Engineer: The target is the ATP synthase epsilon chain from a Deltaproteobacteria bacterium: MKIEIVTPYQNIASDEAEEIYAVGPKGEFGVLPGHAHYVTPLAIGRLYYKKGGKRHAFVVEGGFLEVFEEKALVMADHVERAEELDAAKSRQELDKLEKQLGQGNLEAEQYEQLQRHRLKEQARLQAASEL

The starting binder is an antibody Fv: VH: DVQLQESGPSLVKPSQTLSLTCSVTGDSISLGSWSWIRKFPGNRLEYMGYVKSSGSTNYNPSLKSRISITRDTSKNQYYLDLNSVTTEDTATYYCANSGGVYWGQGTLVTVSA VL: DIVLTQSPATLSVTPGNSVSLSCRASQSVILLVHWYQQKSHESPRLLIKYASMLQSGIPSRFRGRGRGTRFRLSINSVETEDFGMYFCQQSYSLPPTFGGGTKLEIK

Backbone model:
Amino acid sequence: MKIEIVTPYQNIASDEAEEIYAVGPKGEFGVLPGHAHYVTPLAIGRLYYKKGGKRHAFVVEGGFLEVFEEKALVMADHVERAEELDAAKSRQELDKLEKQLGQGNLEAEQYEQLQRHRLKEQARLQAASEL
Amino acid sequence: DVQLQESGPSLVKPSQTLSLTCSVTGDSISLGSWSWIRKFPGNRLEYMGYVKSSGSTNYNPSLKSRISITRDTSKNQYYLDLNSVTTEDTATYYCANSGGVYWGQGTLVTVSA
Amino acid sequence: DIVLTQSPATLSVTPGNSVSLSCRASQSVILLVHWYQQKSHESPRLLIKYASMLQSGIPSRFRGRGRGTRFRLSINSVETEDFGMYFCQQSYSLPPTFGGGTKLEIK
């Protein structure tokens, strides 16, 4: 099946995919060829697809996946390719964020911002491990 | 809540470099992509370029070697430099996130002798 | 560059009536068209992304549709706060481009 990954400012990828995996509201899920038409929101997380025994990984934020007629369209606010990630920096940032979150006297808005940042850095580490 | 604010001079002389700063609060600029857009007199919008979370950039070909977008992640700011300006660069300049959800208030820059 | 042609240039409407704004692309952009509203002395406001996805906080009277080269923004029962400029923008090809706009004004 074909996959396209897009943002409001750029077409990120257009390729052939044997299997597609992403994170939805209920956790990680997979899409295989022959699936019925559907649309699902995506959580902040790793998206990857398999082609020729290789995994092609991305970090996705603020998006939806549409599957229709053997095409998967990933529409997101922000997408990062695994090849552009720095796992060491993300590990350092994640450690710092978990320390801040554990200190326990954050206002709700501050907590939500740090949680979103933590989820992004976790996704970056997961995606970078696919290289 | 994410907020963007443009700052810089409101008047620039022809042939000089137009330099603007976008200050971002409520999100880290290292986690997203950030754009510059301008609106000319007569309501024409032009997308100028963006900087990705990786630090790499993408520019409108019409602005080629005149444009530079940079950032300072420690200050949570990103910048526009537009070289060799003419009166045709007079516009309101906006910073925005790549999703187009958050925009600065805009700053009018006039290019005049 | 992909050219987006918006029509009409100006649309006069009495509040309570419905309108439809057109955006035509010079080549297929699949569904990569986004709609912005801009009122005088304000920044653009994203209404709809990906042709039909209504943004959070935007009233349900706004609706987008289209795929390929033809796109429409509909406003059901126009309210006085809806008057202003409307722009479509494509993100299929670099550089992203905007249409020339439609001015929605009171009749």

Where does it sit?

Analyst: The structures are models, so every effect on binding is a prediction. H: and L: mark the binder's heavy and light chains, each numbered sequentially, and unprefixed residues are the target's. The light chain covers strand residues V6, F64, L73 and M75, with salt bridges to E66 and D77. The heavy chain reaches E80 and helical residues including E84, H117 and R124. Both chains meet at the loop carrying P8 and Y9.

Engineer: H:G32 in CDR-H1 grazes H78. Would H:G32P strengthen the grip?

Analyst: No, the predicted grip is far weaker, and no reliable pose emerges. Proline restricts the backbone and removes its amide hydrogen, which this loop may not tolerate. The starting design remains the parent sequence.

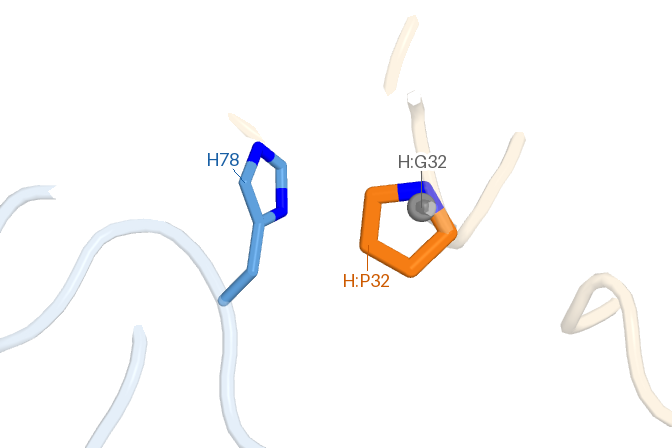
H:G32P near H78, with the old residue gray, the new one orange and the target blue. Each close-up shows one of several predicted models, with close polar atoms joined by dashes; the description keeps to bonds found in a majority of the models.

Engineer: L:L94 in CDR-L3 only brushes Y9. Is L:L94Q better, worse or a tie?

Analyst: Better in the prediction, so it is carried forward. Glutamine hydrogen-bonds to the backbone of Y9, which leucine's side chain cannot do, and that probably explains the gain. H:S33 also starts packing on Y9 as H:Y47 stops.

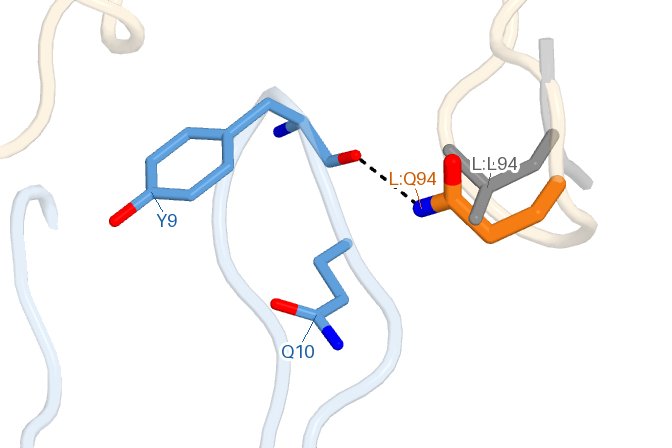
L:L94Q with Y9 and Q10.

Engineer: L:I30 in CDR-L1 makes slight contact with E4. After L:I30T, does the binder bind more or less avidly?

Analyst: Much less avidly, the model suggests, with no dependable pose, so the mutation is dropped. That faint contact doesn't explain the loss. Perhaps the larger, nonpolar isoleucine helps support the loop.

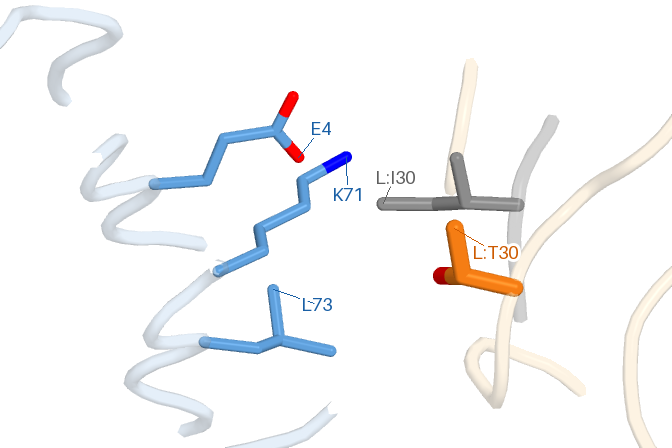
L:I30T with E4, K71 and L73.

Engineer: H:S98 in CDR-H3 packs against Y9. Would H:S98A tighten the hold?

Analyst: Yes, predicted binding strengthens, and alanine joins the parent sequence. It still packs on Y9, while H:S33 gains hydrogen bonds to Y9 and H78 and H:S53 loses one to H78. A nonpolar side chain may suit this spot beside the ring better than a hydroxyl.

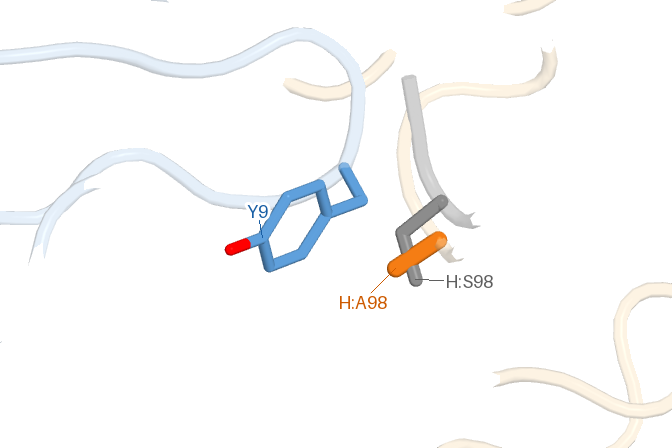
H:S98A beside Y9.

Engineer: H:A98 rests on Y9, and L:L31 in CDR-L1 on L73 and M75. How would you tag H:A98L/L:L31M?

Analyst: Far worse by prediction, with no trustworthy pose, and neither mutation is kept. Leucine could crowd Y9, or flexible methionine could fit the strand surface poorly. This trial cannot separate them.

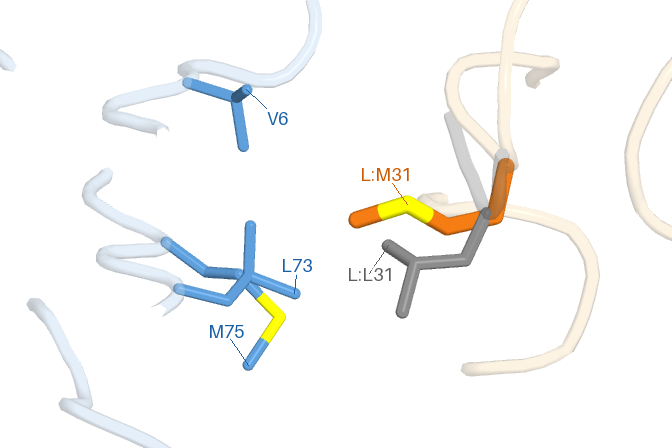
L:L31M with V6, L73 and M75.

Engineer: L:S91 in CDR-L3 hydrogen-bonds to the T7 backbone and packs on P8 and Y9. Is binding more or less avid after L:S91Y?

Analyst: Far less avid, as modelled, and the complex has no convincing pose. Serine lies close against the target's loop, where an aromatic ring probably has no room. The parent sequence stands.

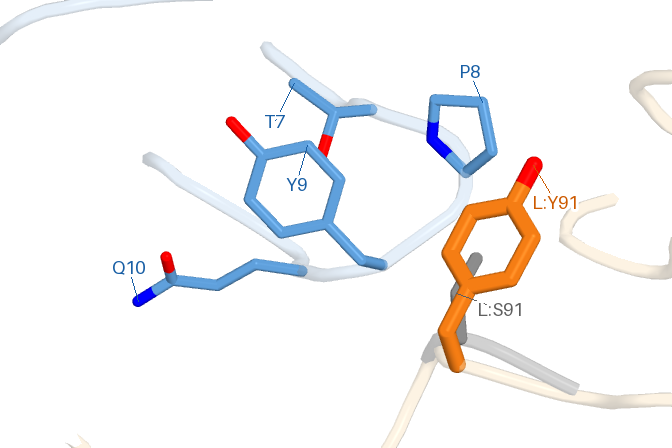
L:S91Y, laid onto the earlier design's pose, with T7, P8, Y9 and Q10.

Engineer: H:G99 in CDR-H3 skims P8 and Y9, and L:S91 has the contacts just described. Would H:G99S/L:S91G strengthen the grip?

Analyst: Yes, the computed grip is stronger, and both carry forward. H:S99 packs on P8, and L:G91 makes a backbone-to-backbone hydrogen bond with Q10. L:Y92 gains packing on N11, H:L31 replaces H:S33 in bonding to H78, and L:H34 replaces L:Q89 in bonding to P8. Glycine may let the backbones approach while serine fills space across the loop, but neither earns the credit alone.

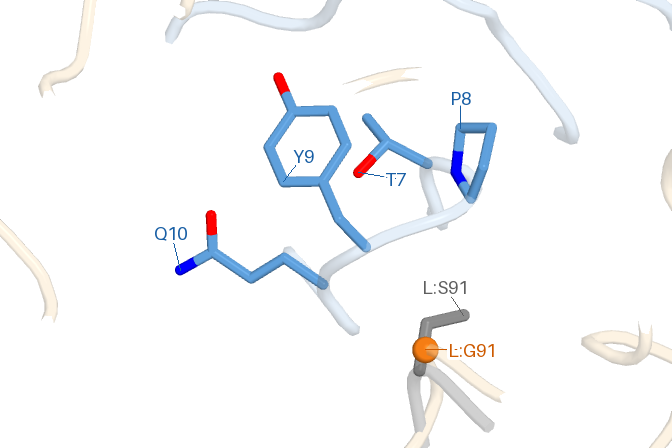
L:S91G with T7, P8, Y9 and Q10.

Engineer: H:D27 in CDR-H1 forms a salt bridge with R116, and L:P96 in CDR-L3 lightly touches Y9. Better, worse or tie for H:D27Q/L:P96V?

Analyst: A predicted tie, so the parent sequence stays. Glutamine gives up the bridge and merely grazes Q113, while valine packs on Y9. Hydrogen bonds to P8 reshuffle, and H:D1 no longer sits near the like charge of E109. Gains and losses may cancel, or each may be small.

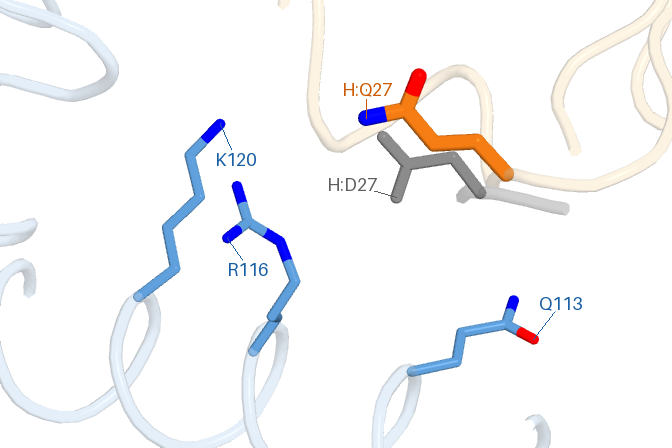
H:D27Q with Q113, R116 and K120.

Engineer: In CDR-L1, L:L31 now packs on L73, and L:L32 on V6. More or less avid after L:L31K/L:L32A?

Analyst: More avid, the prediction says, and the pair is kept. Lysine still packs on L73 and adds a salt bridge to E66, while alanine has no steady contact. H:Y50 gains a bond to the Y9 backbone, and L:Q89 and L:G91 take over from L:H34 in bonding to P8. Lysine's long carbon chain and charged tip plausibly suit a hydrophobic patch bordered by an acid, though alanine's share is unknown.

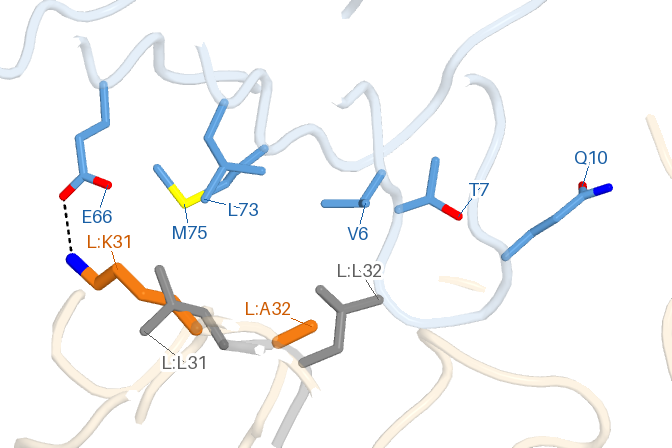
L:L31K/L:L32A with V6, E66, L73 and M75.

Engineer: L:Y50 in CDR-L2 packs on V6, T7, P8, M75 and A76, and hydrogen-bonds to the backbones of V6 and A76. Would L:Y50F improve the grip?

Analyst: No, predicted binding stays roughly where it was, and tyrosine remains. Phenylalanine keeps all the packing without those bonds, and H:Y50 loses its bond to Y9. The ring seems to matter more than the hydroxyl.

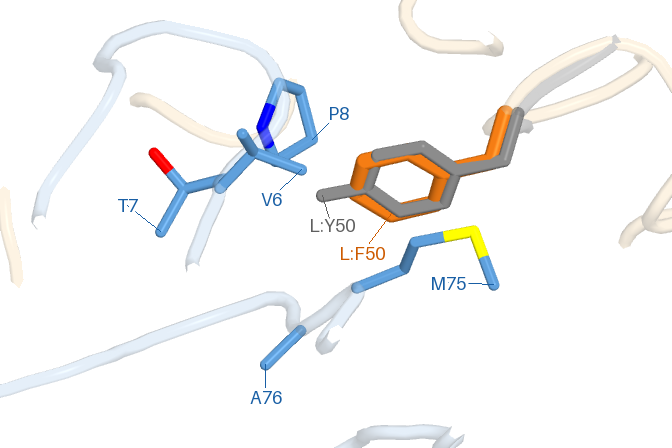
L:Y50F with V6, T7, P8, M75 and A76.

Engineer: Back to H:A98, which packs on Y9. What tag does H:A98V get?

Analyst: A tie in the model, so alanine stays. Valine also packs on Y9. H:S33 shifts from Y9 to H78, displacing the bond from H:L31, and H:S35 bonds to Y9 instead. A little extra bulk apparently fits without helping, which still leaves the effect of leucine unresolved.

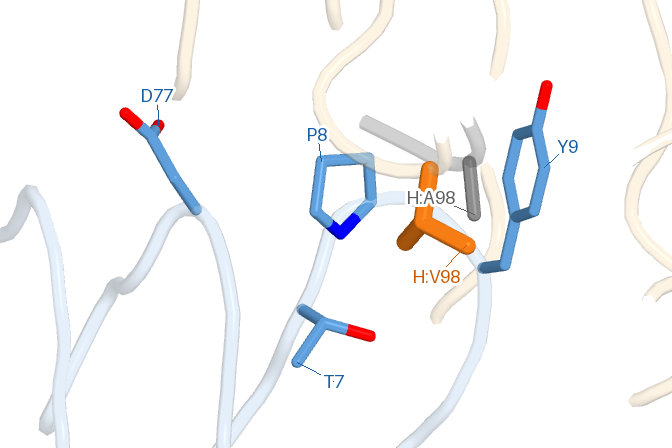
H:A98V with T7, P8, Y9 and D77.

Engineer: H:S33 in CDR-H1 packs on Y9 and hydrogen-bonds to it. Does H:S33A bind more or less avidly?

Analyst: Apparently neither; computed binding looks unchanged, and serine is retained. Alanine keeps only the packing. The loop also loses its bridge to R116 and its backbone bonds to R124 and H78, while H:L31 gains packing on R124. These polar contacts may add little net strength, since water can satisfy the same groups.

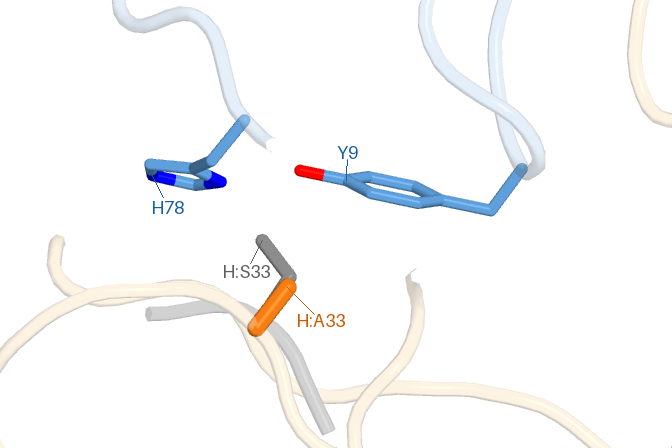
H:S33A with Y9 and H78.

Engineer: H:G32 still just grazes H78. Would H:G32Q strengthen the hold?

Analyst: No, the predicted hold is about the same, and the parent sequence is unchanged. Glutamine only brushes H78 and K120. Since a sizeable side chain fits in this background, proline's earlier result more likely reflects backbone constraints than bulk.

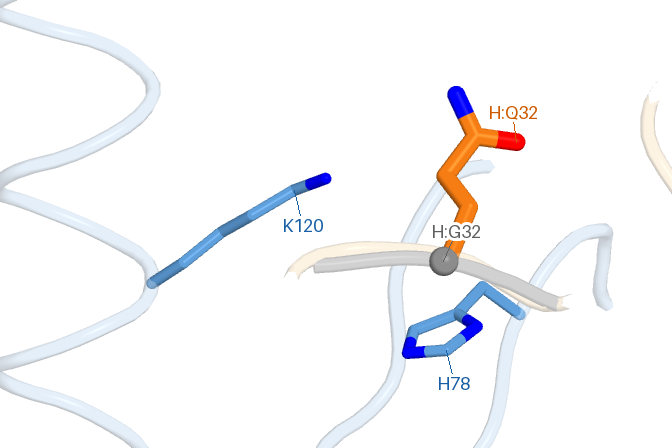
H:G32Q with H78 and K120.

Engineer: H:G26 in CDR-H1 lightly touches Q113, and H:S53 in CDR-H2 hydrogen-bonds to E80. Better, worse or tie for H:G26S/H:S53F?

Analyst: A predicted tie, and neither is adopted. Serine touches Q113 just as lightly, and phenylalanine trades the hydrogen bond for packing on H78, E80 and E84. The H:D27 bridge and the H:Y50 bond to Y9 disappear. An aromatic ring may gain little on such a polar surface.

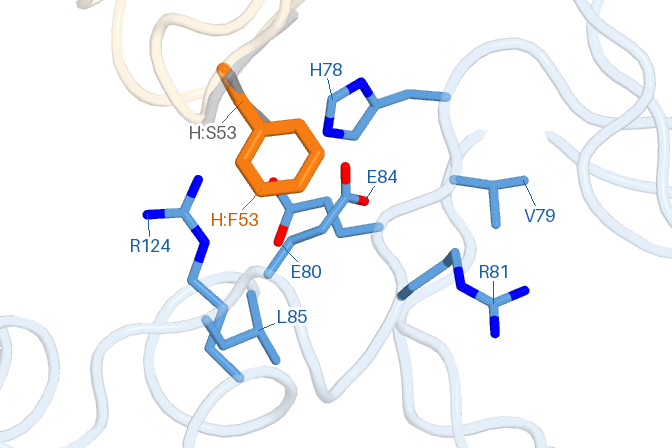
H:S53F with H78, E80, E84 and neighboring residues.

Engineer: Which design comes out best overall?

Analyst: The one carrying H:S98A/H:G99S/L:L31K/L:L32A/L:S91G/L:L94Q. It is predicted to bind far better than the start, with a confidently modelled interface.

Its sequence is: VH: DVQLQESGPSLVKPSQTLSLTCSVTGDSISLGSWSWIRKFPGNRLEYMGYVKSSGSTNYNPSLKSRISITRDTSKNQYYLDLNSVTTEDTATYYCANASGVYWGQGTLVTVSA VL: DIVLTQSPATLSVTPGNSVSLSCRASQSVIKAVHWYQQKSHESPRLLIKYASMLQSGIPSRFRGRGRGTRFRLSINSVETEDFGMYFCQQGYSQPPTFGGGTKLEIK

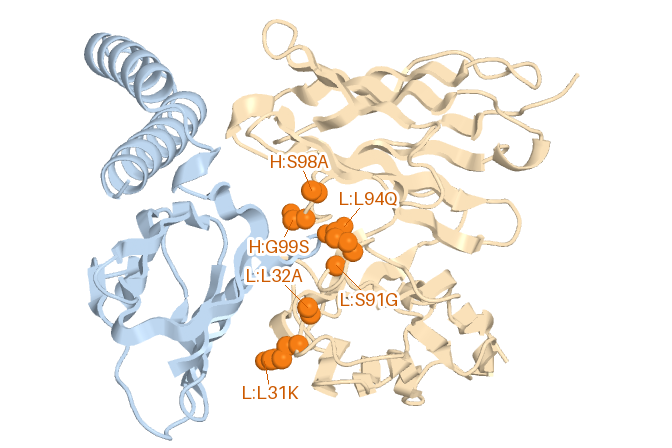
The whole final complex, with the target pale blue, the binder pale orange and side chains that differ from the start as orange spheres.

Engineer: So what does this target want from a binder?

Analyst: The predictions favor a close fit around P8 and Y9. That means a small nonpolar residue at H:98, alanine or valine, and serine at H:99 together with glycine at L:91. They also favor hydrogen bonds to the target's backbone there, notably from glutamine at L:94, with L:Q89, L:G91 and H:Y50 supplying others.

On the strands, they favor an aromatic ring at L:50 and isoleucine at L:30, which packs on L73 in the final model. Lysine at L:31, paired with alanine at L:32, reaches E66. L:K49 and L:R67 also meet acidic residues, though no trial tests them. The heavy chain's contacts toward the helices look more forgiving, with several lost at no clear predicted cost.

The models argue against proline at H:32, threonine at L:30, a bulky ring at L:91, and the combination of leucine at H:98 with methionine at L:31.